# Interface Substitutions in a Minibinder Against Phosphatase YniC

The most distinctive residue of this site on the target, phosphatase YniC from Eubacteriales, is an exposed aspartate. In the starting design it was hydrogen-bonded by a binder threonine, yet it also lay close to a binder glutamate of the same negative charge. Around it the target offered a lysine, a tyrosine and a helix with small and greasy side chains.

The structures and binding effects described here were all computed; none was measured in an experiment.

Target sequence: MIKGAIFDVDGTLLDTMPIWTNSGANYLASLGIEAEPRLGDKLFAMTVDMGAEYLKANYGLPQSCREIAKGINGIVEGHYFNDADFKLGARELLDRMKSAKIPLAIATSTEKYCIEAAFDRLGYKDYFDVILTCGEVGASKSNPKIFFEAVAALGTPIEDTWLFEDGLYSIKTAKAEGFKIVGVYDKVSEADQEGIKQYADIYVKDLIEFTLI

Starting minibinder sequence: GLEEVLRELERYGAEPLLSTEEVRFAAEQLFQYLMANAPRLSEAQKQEIRTRIEKIPDEQLREVAMDVLEMFQ

A model of the two together, with the target as the first chain:
Amino acid sequence: MIKGAIFDVDGTLLDTMPIWTNSGANYLASLGIEAEPRLGDKLFAMTVDMGAEYLKANYGLPQSCREIAKGINGIVEGHYFNDADFKLGARELLDRMKSAKIPLAIATSTEKYCIEAAFDRLGYKDYFDVILTCGEVGASKSNPKIFFEAVAALGTPIEDTWLFEDGLYSIKTAKAEGFKIVGVYDKVSEADQEGIKQYADIYVKDLIEFTLI
Amino acid sequence: GLEEVLRELERYGAEPLLSTEEVRFAAEQLFQYLMANAPRLSEAQKQEIRTRIEKIPDEQLREVAMDVLEMFQ
């Protein structure tokens, strides 16, 4: 039985992975520059700083790498404020969990003000009993700290608390600590699906498929 | 040093279920090394880096590491 749920946001609740993968091309477009084909694929496994250096070098940009990184982040932030939307089945799942009185947490690598803006606009901010970010806890999701803080805030036992995640690294971290895992498919993470299926207790292509509640 | 960075890259690349986040972390180590040291690398050292990247089993890491090396060519 589910006594608590912890949700990742990007690629799990919100269809925001394309925002990140398209951010470099959108930044270049804001400068009037057409991106090379598949630029998002090249930048996907880079940090924003690495991506900024790539863009500066390969497009001859006069901006500093710091200015480029800021521009990319600003484009991404704009989407959370204005148009980021739910993945298929996410709204309905949150509604069912709220009706079932299941306490809900967010655990995300994305900045809190972005997450709050998106869910406030969507009308779901108050569904979550706690919103935790990696920045606040001072650790990435390679460290289970954020998940431990989530269960402490929810007041639920780890073995009855389910983590919904599209990220293999986060899934590995939480599974090692005894959390139940729902692995959620996201196209941007296609390379990781074999590993996600191996670690997840339940694997879904979209959240409509999740029927445990 | 260079040898330590390349050994770490190779260690990550041999992992059978390497996550995209781990790819990004490993490639960033090479990136930071090259940011600091690329002007002082010999052509032989650049070729050694290329050769060792080419042998990385994980396709995603191999590709991004090569992209990183090419930023400093």

The aspartate is target Asp192, and its two neighbors were binder Thr20 and Glu21. Nearby, binder Leu17 made a backbone hydrogen bond to target Lys172, and binder Glu22 formed a salt bridge with the same lysine. Binder Arg24 hydrogen-bonded to the target backbone at Phe44 and Met46. On the binder's last helix, Gln60 and Val64 lay against target Ala45, Asp67 formed a salt bridge with target Lys42, and Met71 met target Met46, Glu53 and Tyr54.

## 1. Variant L18Y/E21D

The L18Y/E21D variant probably bound the target worse than the starting design, according to the prediction, so the starting design was retained. Leu18, in the loop before the binding helix, had only slight contact with target Leu168 and Asp192, and Tyr18 kept only the touch on Leu168. Glu21 had lain against target Tyr169; the shorter Asp21 made no lasting contact. Leu17 also lost its backbone hydrogen bond to Lys172 and its contacts with Glu194 and Gly195. The shorter acid may explain the lost Tyr169 contact, but the pair cannot be separated.

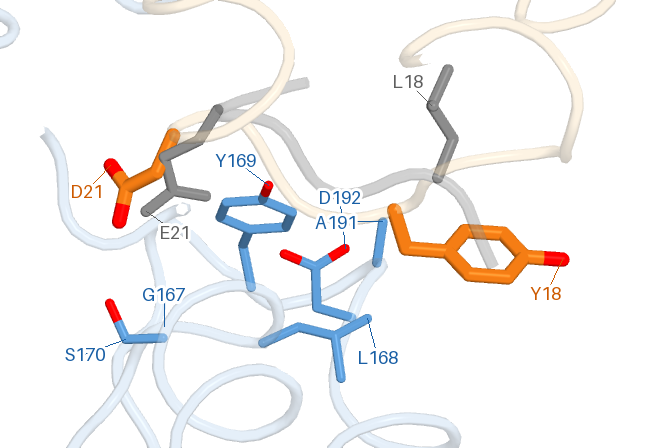
Close-up of L18Y/E21D, with the old side chains in gray, the new ones in orange and target residues, including Leu168, Tyr169 and Asp192, in blue. These views use one predicted model apiece and draw its polar contacts as dashes; the text goes by what most predictions agree on, which may be fewer bonds.

## 2. Variant L17F

Variant L17F was annotated, by prediction, as affinity-preserving, and the starting design remained the best design so far. Leu17 sat in the loop, hydrogen-bonded through its backbone to target Lys172, with its side chain against Glu194 and Gly195. Phe17 kept all of this and added contact with target Gln198. The likely reason for the even result is that one hydrophobic side chain replaced another.

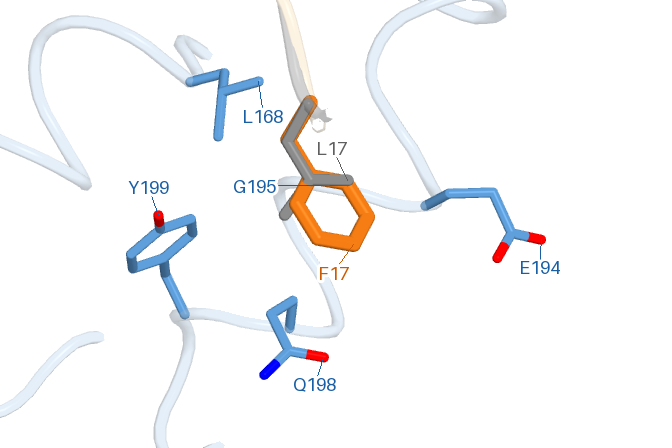
Close-up of L17F beside target residues Glu194, Gly195 and Gln198.

## 3. Variant L17V

Predicted affinity for the L17V variant stayed about the same, and the starting design was again kept. The smaller Val17 only grazed target Leu168, Lys172, Gly195 and Gln198, and the backbone hydrogen bond to Lys172 was gone. Elsewhere, Thr20 gained contact with target Ala45 and Phe31 with Asp49, while Val64 lost Met46. These gains may have offset the losses, although the contacts alone do not settle it.

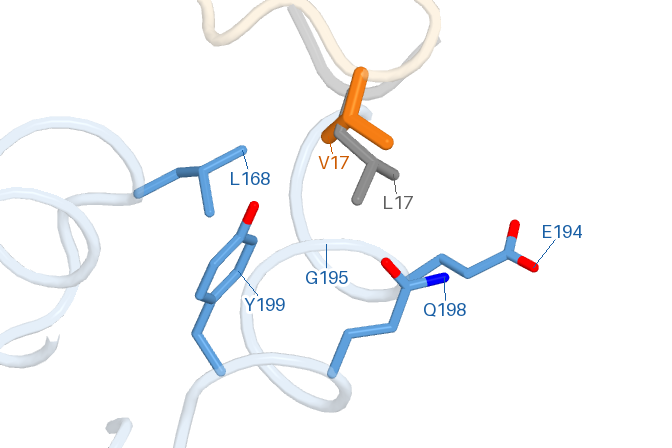
Close-up of L17V beside target residues Leu168, Gly195 and Gln198.

## 4. Variant V64A

The V64A variant was predicted to bind the target worse, and the starting design stayed in place. Val64, on the last helix, had filled space against target Ala45 and Met46. Ala64 kept only a light touch on Ala45 and lost Met46. Binder Glu28 also came near target Asp49, a pairing of like charges. The simplest inference is that alanine was too small to cover this hydrophobic patch.

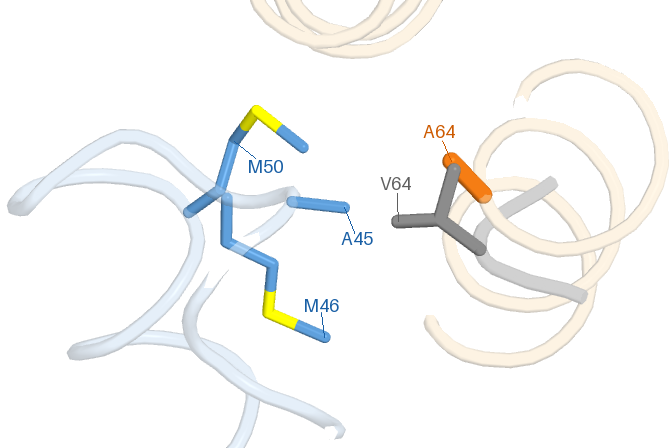
Close-up of V64A beside target residues Ala45, Met46 and Met50.

## 5. Variant S19W

Variant S19W was annotated, by prediction, as affinity-lowering, and the starting design was not replaced. Ser19, a small loop residue, had rested on target Leu168 and Tyr169. Trp19 held both and added Lys172, but neighboring Leu17 lost its backbone hydrogen bond to Lys172 and its contacts with Glu194 and Gly195. Thr20 and Phe31 gained Ala45 and Asp49, respectively. The bulk of tryptophan probably disturbed the loop, costing more than its own new contact returned.

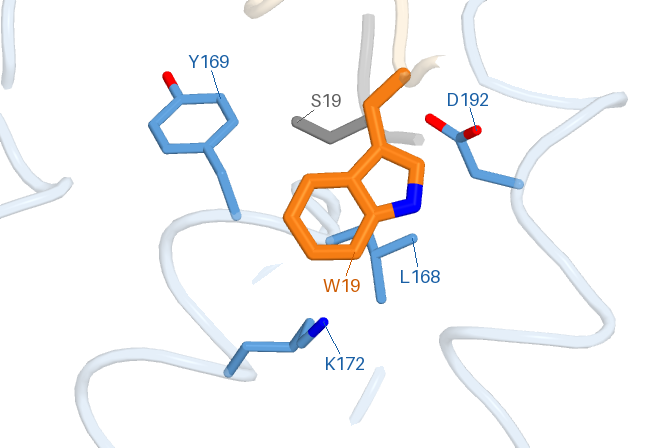
Close-up of S19W beside target residues Leu168, Tyr169 and Lys172.

## 6. Variant F31W

Predicted affinity for the F31W variant stayed about the same, so the starting design was carried on. Phe31, on the binding helix, lay against target Met50 and Glu53. Trp31 retained both and reached Asp49 as well. Both side chains are large and aromatic, which plausibly explains why the exchange was neutral.

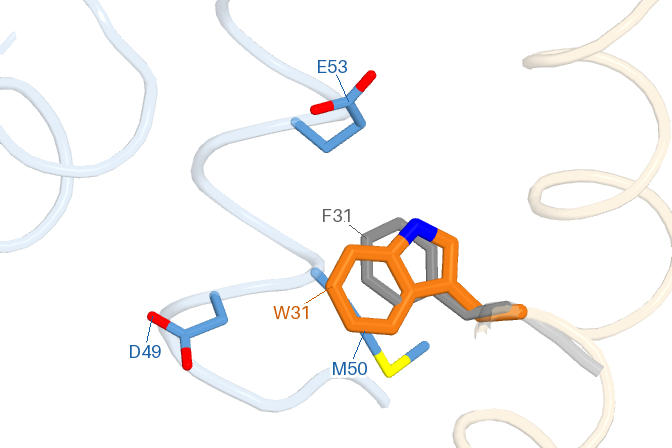
Close-up of F31W beside target residues Asp49, Met50 and Glu53.

## 7. Variant Q60R/E70N

The Q60R/E70N variant probably bound the target better, as computed, and became the best design so far. Gln60, on the last helix, had lain against target Ala45. Arg60 instead met Ala191 and formed a salt bridge with Asp192. Position 70 had no lasting target contact either as glutamate or as asparagine. The new pairing of opposite charges is a reasonable explanation, but the two substitutions were not tested apart, so a contribution from E70N cannot be excluded.

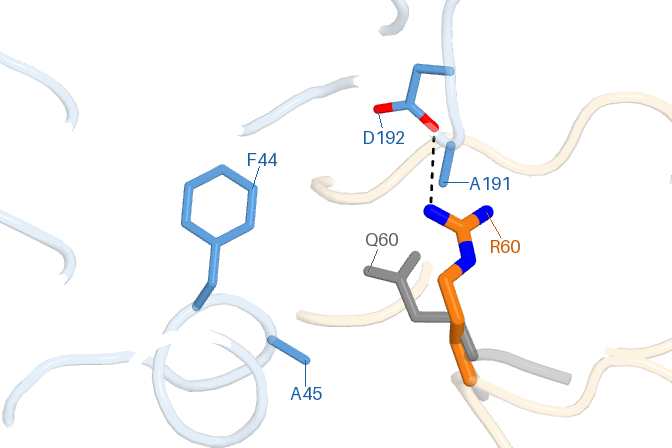
Close-up of Q60R beside target residues Ala45, Ala191 and Asp192.

## 8. Variant L17E/R24L

Variant L17E/R24L was annotated, by prediction, as strongly affinity-lowering, and Q60R/E70N remained the best design so far. Glu17 gave up the backbone hydrogen bond to target Lys172 and the contacts with Glu194 and Gly195, gaining a hydrogen bond to Tyr199. Arg24 had used its side chain to hydrogen-bond to the backbone of target Phe44; Leu24 could not, though it still lay against Ala45, Met46 and Thr47. Ser19 also lost Tyr169. An acid near Glu194 and a lost polar anchor both look unfavorable, but their shares are unknown.

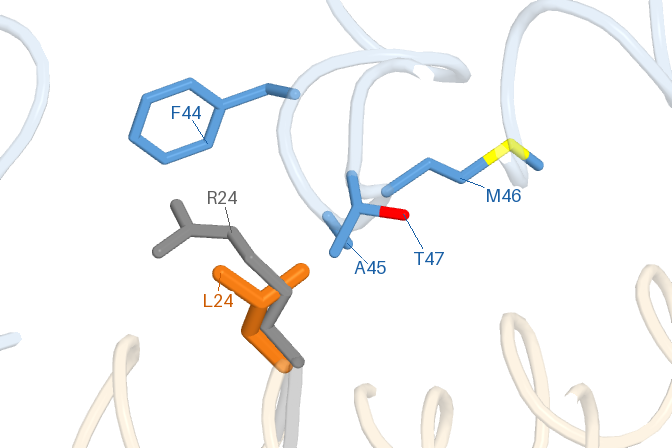
Close-up of R24L beside target residues Phe44, Ala45, Met46 and Thr47.

## 9. Variant M71I

Predicted affinity for the M71I variant went up, and it became the best design so far, adding to Q60R/E70N. Met71, near the end of the last helix, had touched target Met46, Glu53 and Tyr54. Ile71 kept Glu53 and Tyr54 but released Met46, while binder Met35 gained contact with Glu53. The side chain stayed hydrophobic, but the modest exchange of contacts does not clearly explain the improvement.

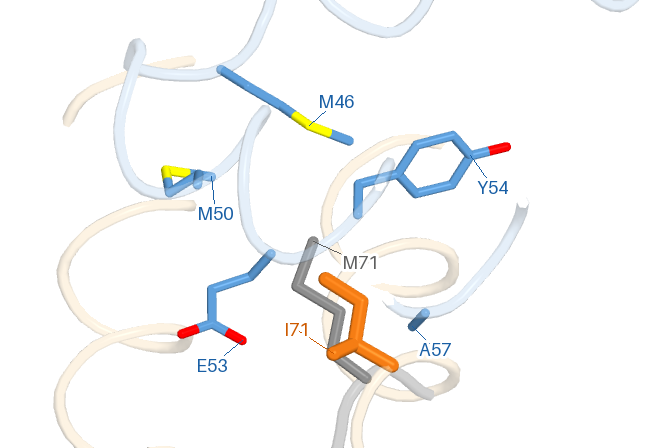
Close-up of M71I beside target residues Met46, Glu53 and Tyr54.

## 10. Variant E28M

The E28M variant was predicted to bind the target worse, and the M71I design was kept. Glu28, on the binding helix, lay against target Thr47 and Met50, and Met28 touched the same two residues. The contacts therefore do not explain the decline. What changed was the loss of a negative charge, which may have mattered in ways the contacts do not show.

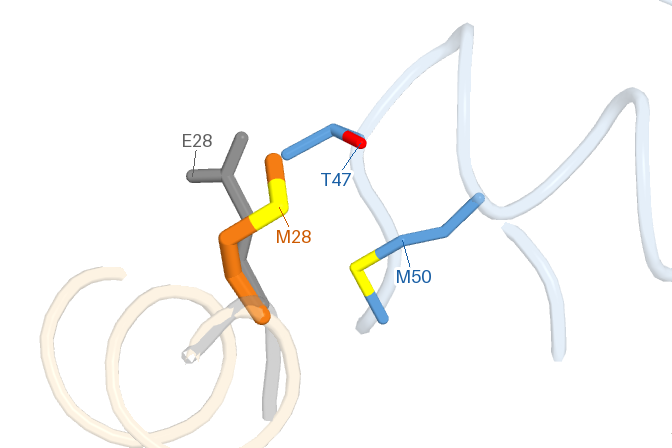
Close-up of E28M beside target residues Thr47 and Met50.

## 11. Variant T20I

Variant T20I was annotated, by prediction, as affinity-enhancing, and it became the best design so far, on top of the earlier changes. Thr20, at the start of the binding helix, had touched target Phe44 and hydrogen-bonded to Asp192 through both its backbone and its side chain. Ile20 lost the side-chain bond but kept the backbone one, and it covered Ala45 as well as Phe44. Added hydrophobic contact probably outweighed the lost polar one.

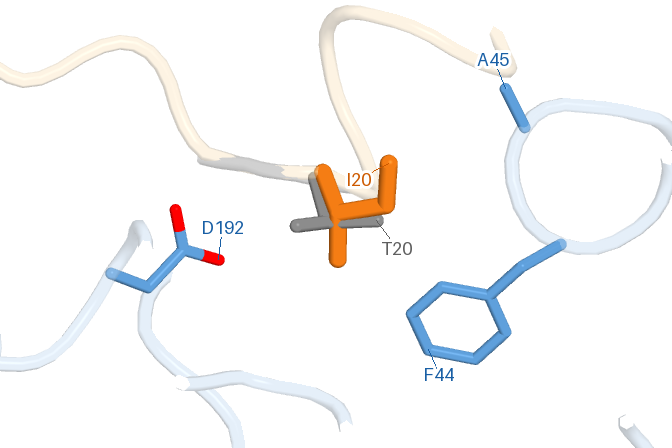
Close-up of T20I beside target residues Phe44, Ala45 and Asp192.

## 12. Variant V64M

Predicted affinity for the V64M variant went down sharply, leaving the T20I design in place. Met64 still lay against target Ala45 and Met46, as Val64 had, but Leu17 lost its contact with Glu194 at the other end of the site. That small change hardly accounts for so large a drop. With the earlier decline for alanine, it suggests that the space here suits a side chain of about valine's size.

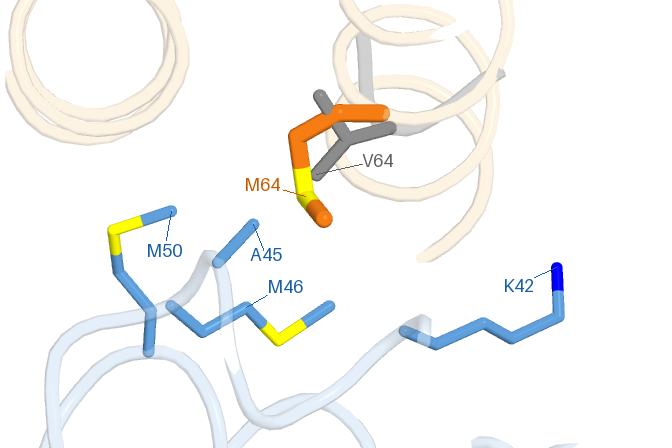
Close-up of V64M beside target residues Ala45, Met46 and Met50.

## 13. Variant E21K

The E21K variant was predicted to bind the target far worse, and the T20I design was retained. Glu21 lay against target Tyr169 with its negative charge near that of Asp192. Lys21 kept the tyrosine contact and removed the like-charge pairing, so simple charge matching would have favored it. The contacts do not explain the result.

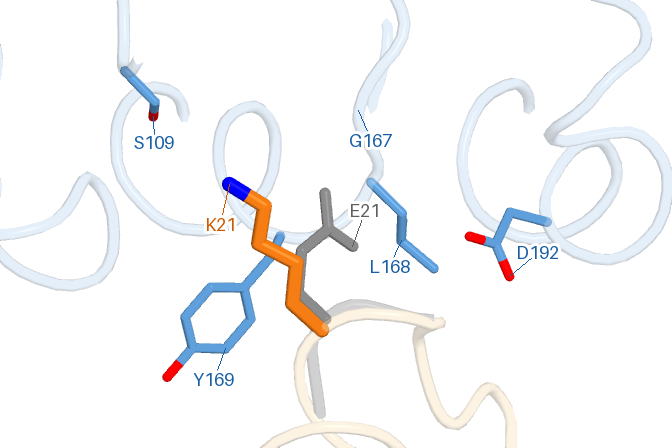
Close-up of E21K beside target residues Leu168, Tyr169 and Asp192.

## 14. Variant L17F/E22L

Variant L17F/E22L was annotated, by prediction, as affinity-lowering, and the T20I design stayed the best so far. Phe17 kept target Glu194 and Gly195 and added Gln198, but its backbone hydrogen bond to Lys172 was lost. Leu22 still lay against Tyr169 but could not form the salt bridge that Glu22 had made with Lys172. Since L17F alone had been neutral in the starting design, the missing charge pair is the likelier cause, though not an isolated one.

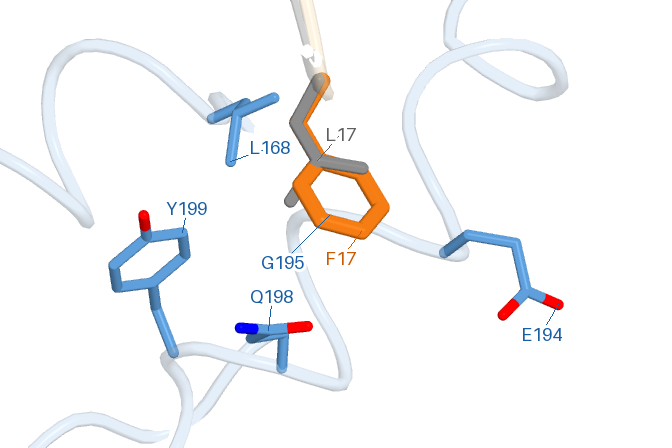
Close-up of L17F beside target residues Glu194, Gly195 and Gln198.

## 15. Variant E21Q/A27F

Predicted affinity for the E21Q/A27F variant went down sharply, and the T20I design was carried on. Gln21 kept target Tyr169 without the negative charge. Ala27, which had only grazed Ala45 and Met50, became Phe27, in fuller contact with Ala45, Met46 and Met50. In exchange, Arg24 lost Met46 and Thr47, and Leu17 traded Glu194 for Tyr199. The large phenylalanine may have displaced Arg24, but the effects of the two substitutions remain entangled.

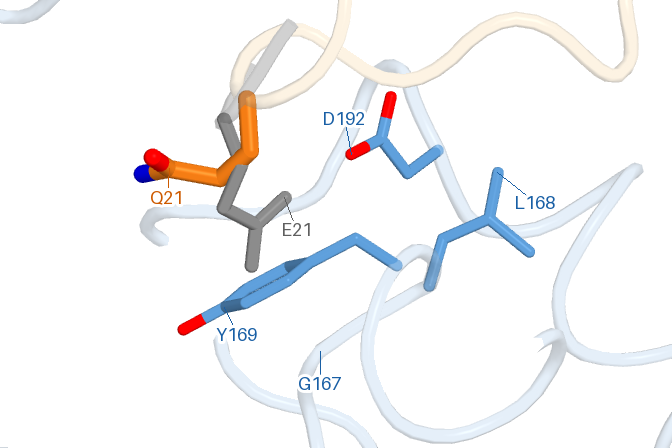
Close-up of E21Q beside target residues Leu168, Tyr169 and Asp192.

## 16. Variant S19Y

The S19Y variant was predicted to bind the target far worse, and the T20I design was kept. Tyr19 held target Leu168 but lost Tyr169. Leu17 again gave up its backbone hydrogen bond to Lys172 and its contacts with Glu194 and Gly195, as it had with tryptophan at position 19. Both results fit the inference that a bulky side chain here unsettles the loop.

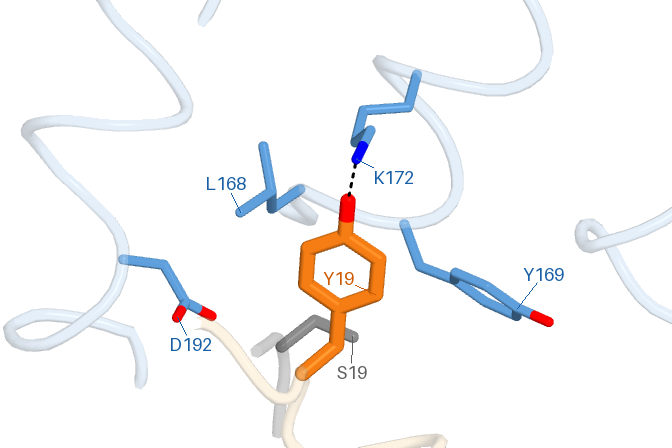
Close-up of S19Y beside target residues Leu168, Tyr169 and Lys172.

## 17. Variant E21V/E28Y

Variant E21V/E28Y was annotated, by prediction, as strongly affinity-lowering, so the T20I design was not replaced. Val21 still touched target Tyr169, and Tyr28 still touched Thr47 and Met50. Two negative charges were lost while the listed contacts held, so the contacts do not explain the fall, nor can it be assigned to either position.

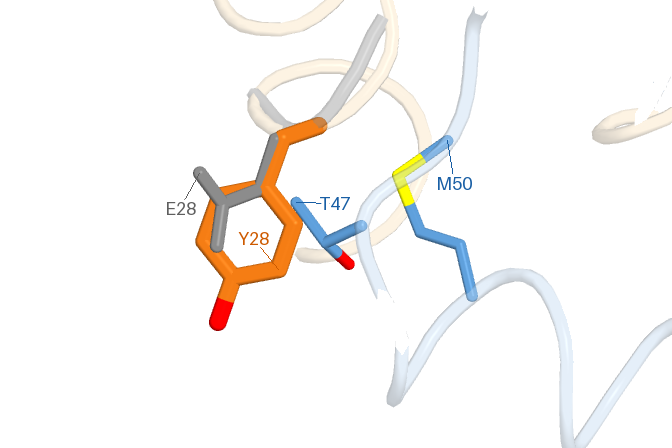
Close-up of E28Y beside target residues Thr47 and Met50.

## The best design overall

The best design overall was the T20I variant, which carried T20I, Q60R, E70N and M71I together. It was predicted to bind far better than the starting design, with a confidently modelled interface.

Final minibinder sequence: GLEEVLRELERYGAEPLLSIEEVRFAAEQLFQYLMANAPRLSEAQKQEIRTRIEKIPDERLREVAMDVLNIFQ

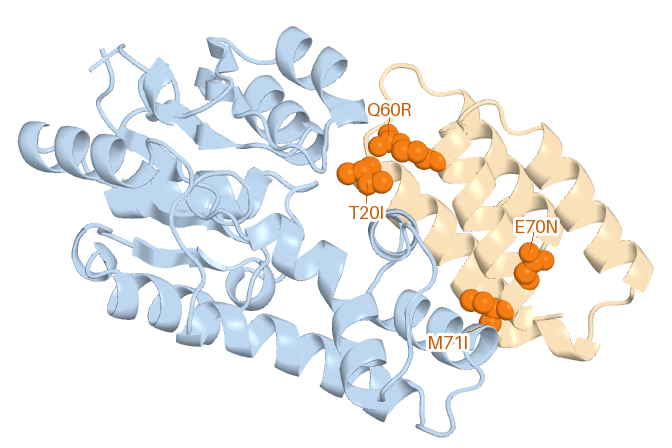
The whole final complex, with the target in pale blue, the binder in pale orange and the side chains that differ from the start as orange spheres.

## What this target wants from a binder

The predictions favor a hydrophobic side chain at binder position 20, against target Phe44 and Ala45, with the backbone hydrogen bond to Asp192 kept. They also favor arginine at position 60, where it can pair with Asp192, although that gain arrived together with E70N. Isoleucine was preferred to methionine at position 71, beside Glu53 and Tyr54.

Position 64 favors valine: alanine and methionine were both predicted to be worse. Position 17 accepts leucine, phenylalanine or valine, while glutamate appeared only in a much weaker pair. Position 31 accepts either phenylalanine or tryptophan. Position 19 should stay small, since both large aromatics were unfavorable.

Glutamate is best kept at positions 21 and 28. Lysine at 21 and methionine at 28 were each unfavorable alone, and the other replacements failed in combinations, for reasons the contacts leave open. Glu22 and Arg24 also appear worth keeping, for the Lys172 salt bridge and the hydrogen bond to the Phe44 backbone, though each was changed only alongside another residue. The same caution applies to avoiding phenylalanine at position 27. Asp67, paired with target Lys42, was never varied, so its importance remains untested.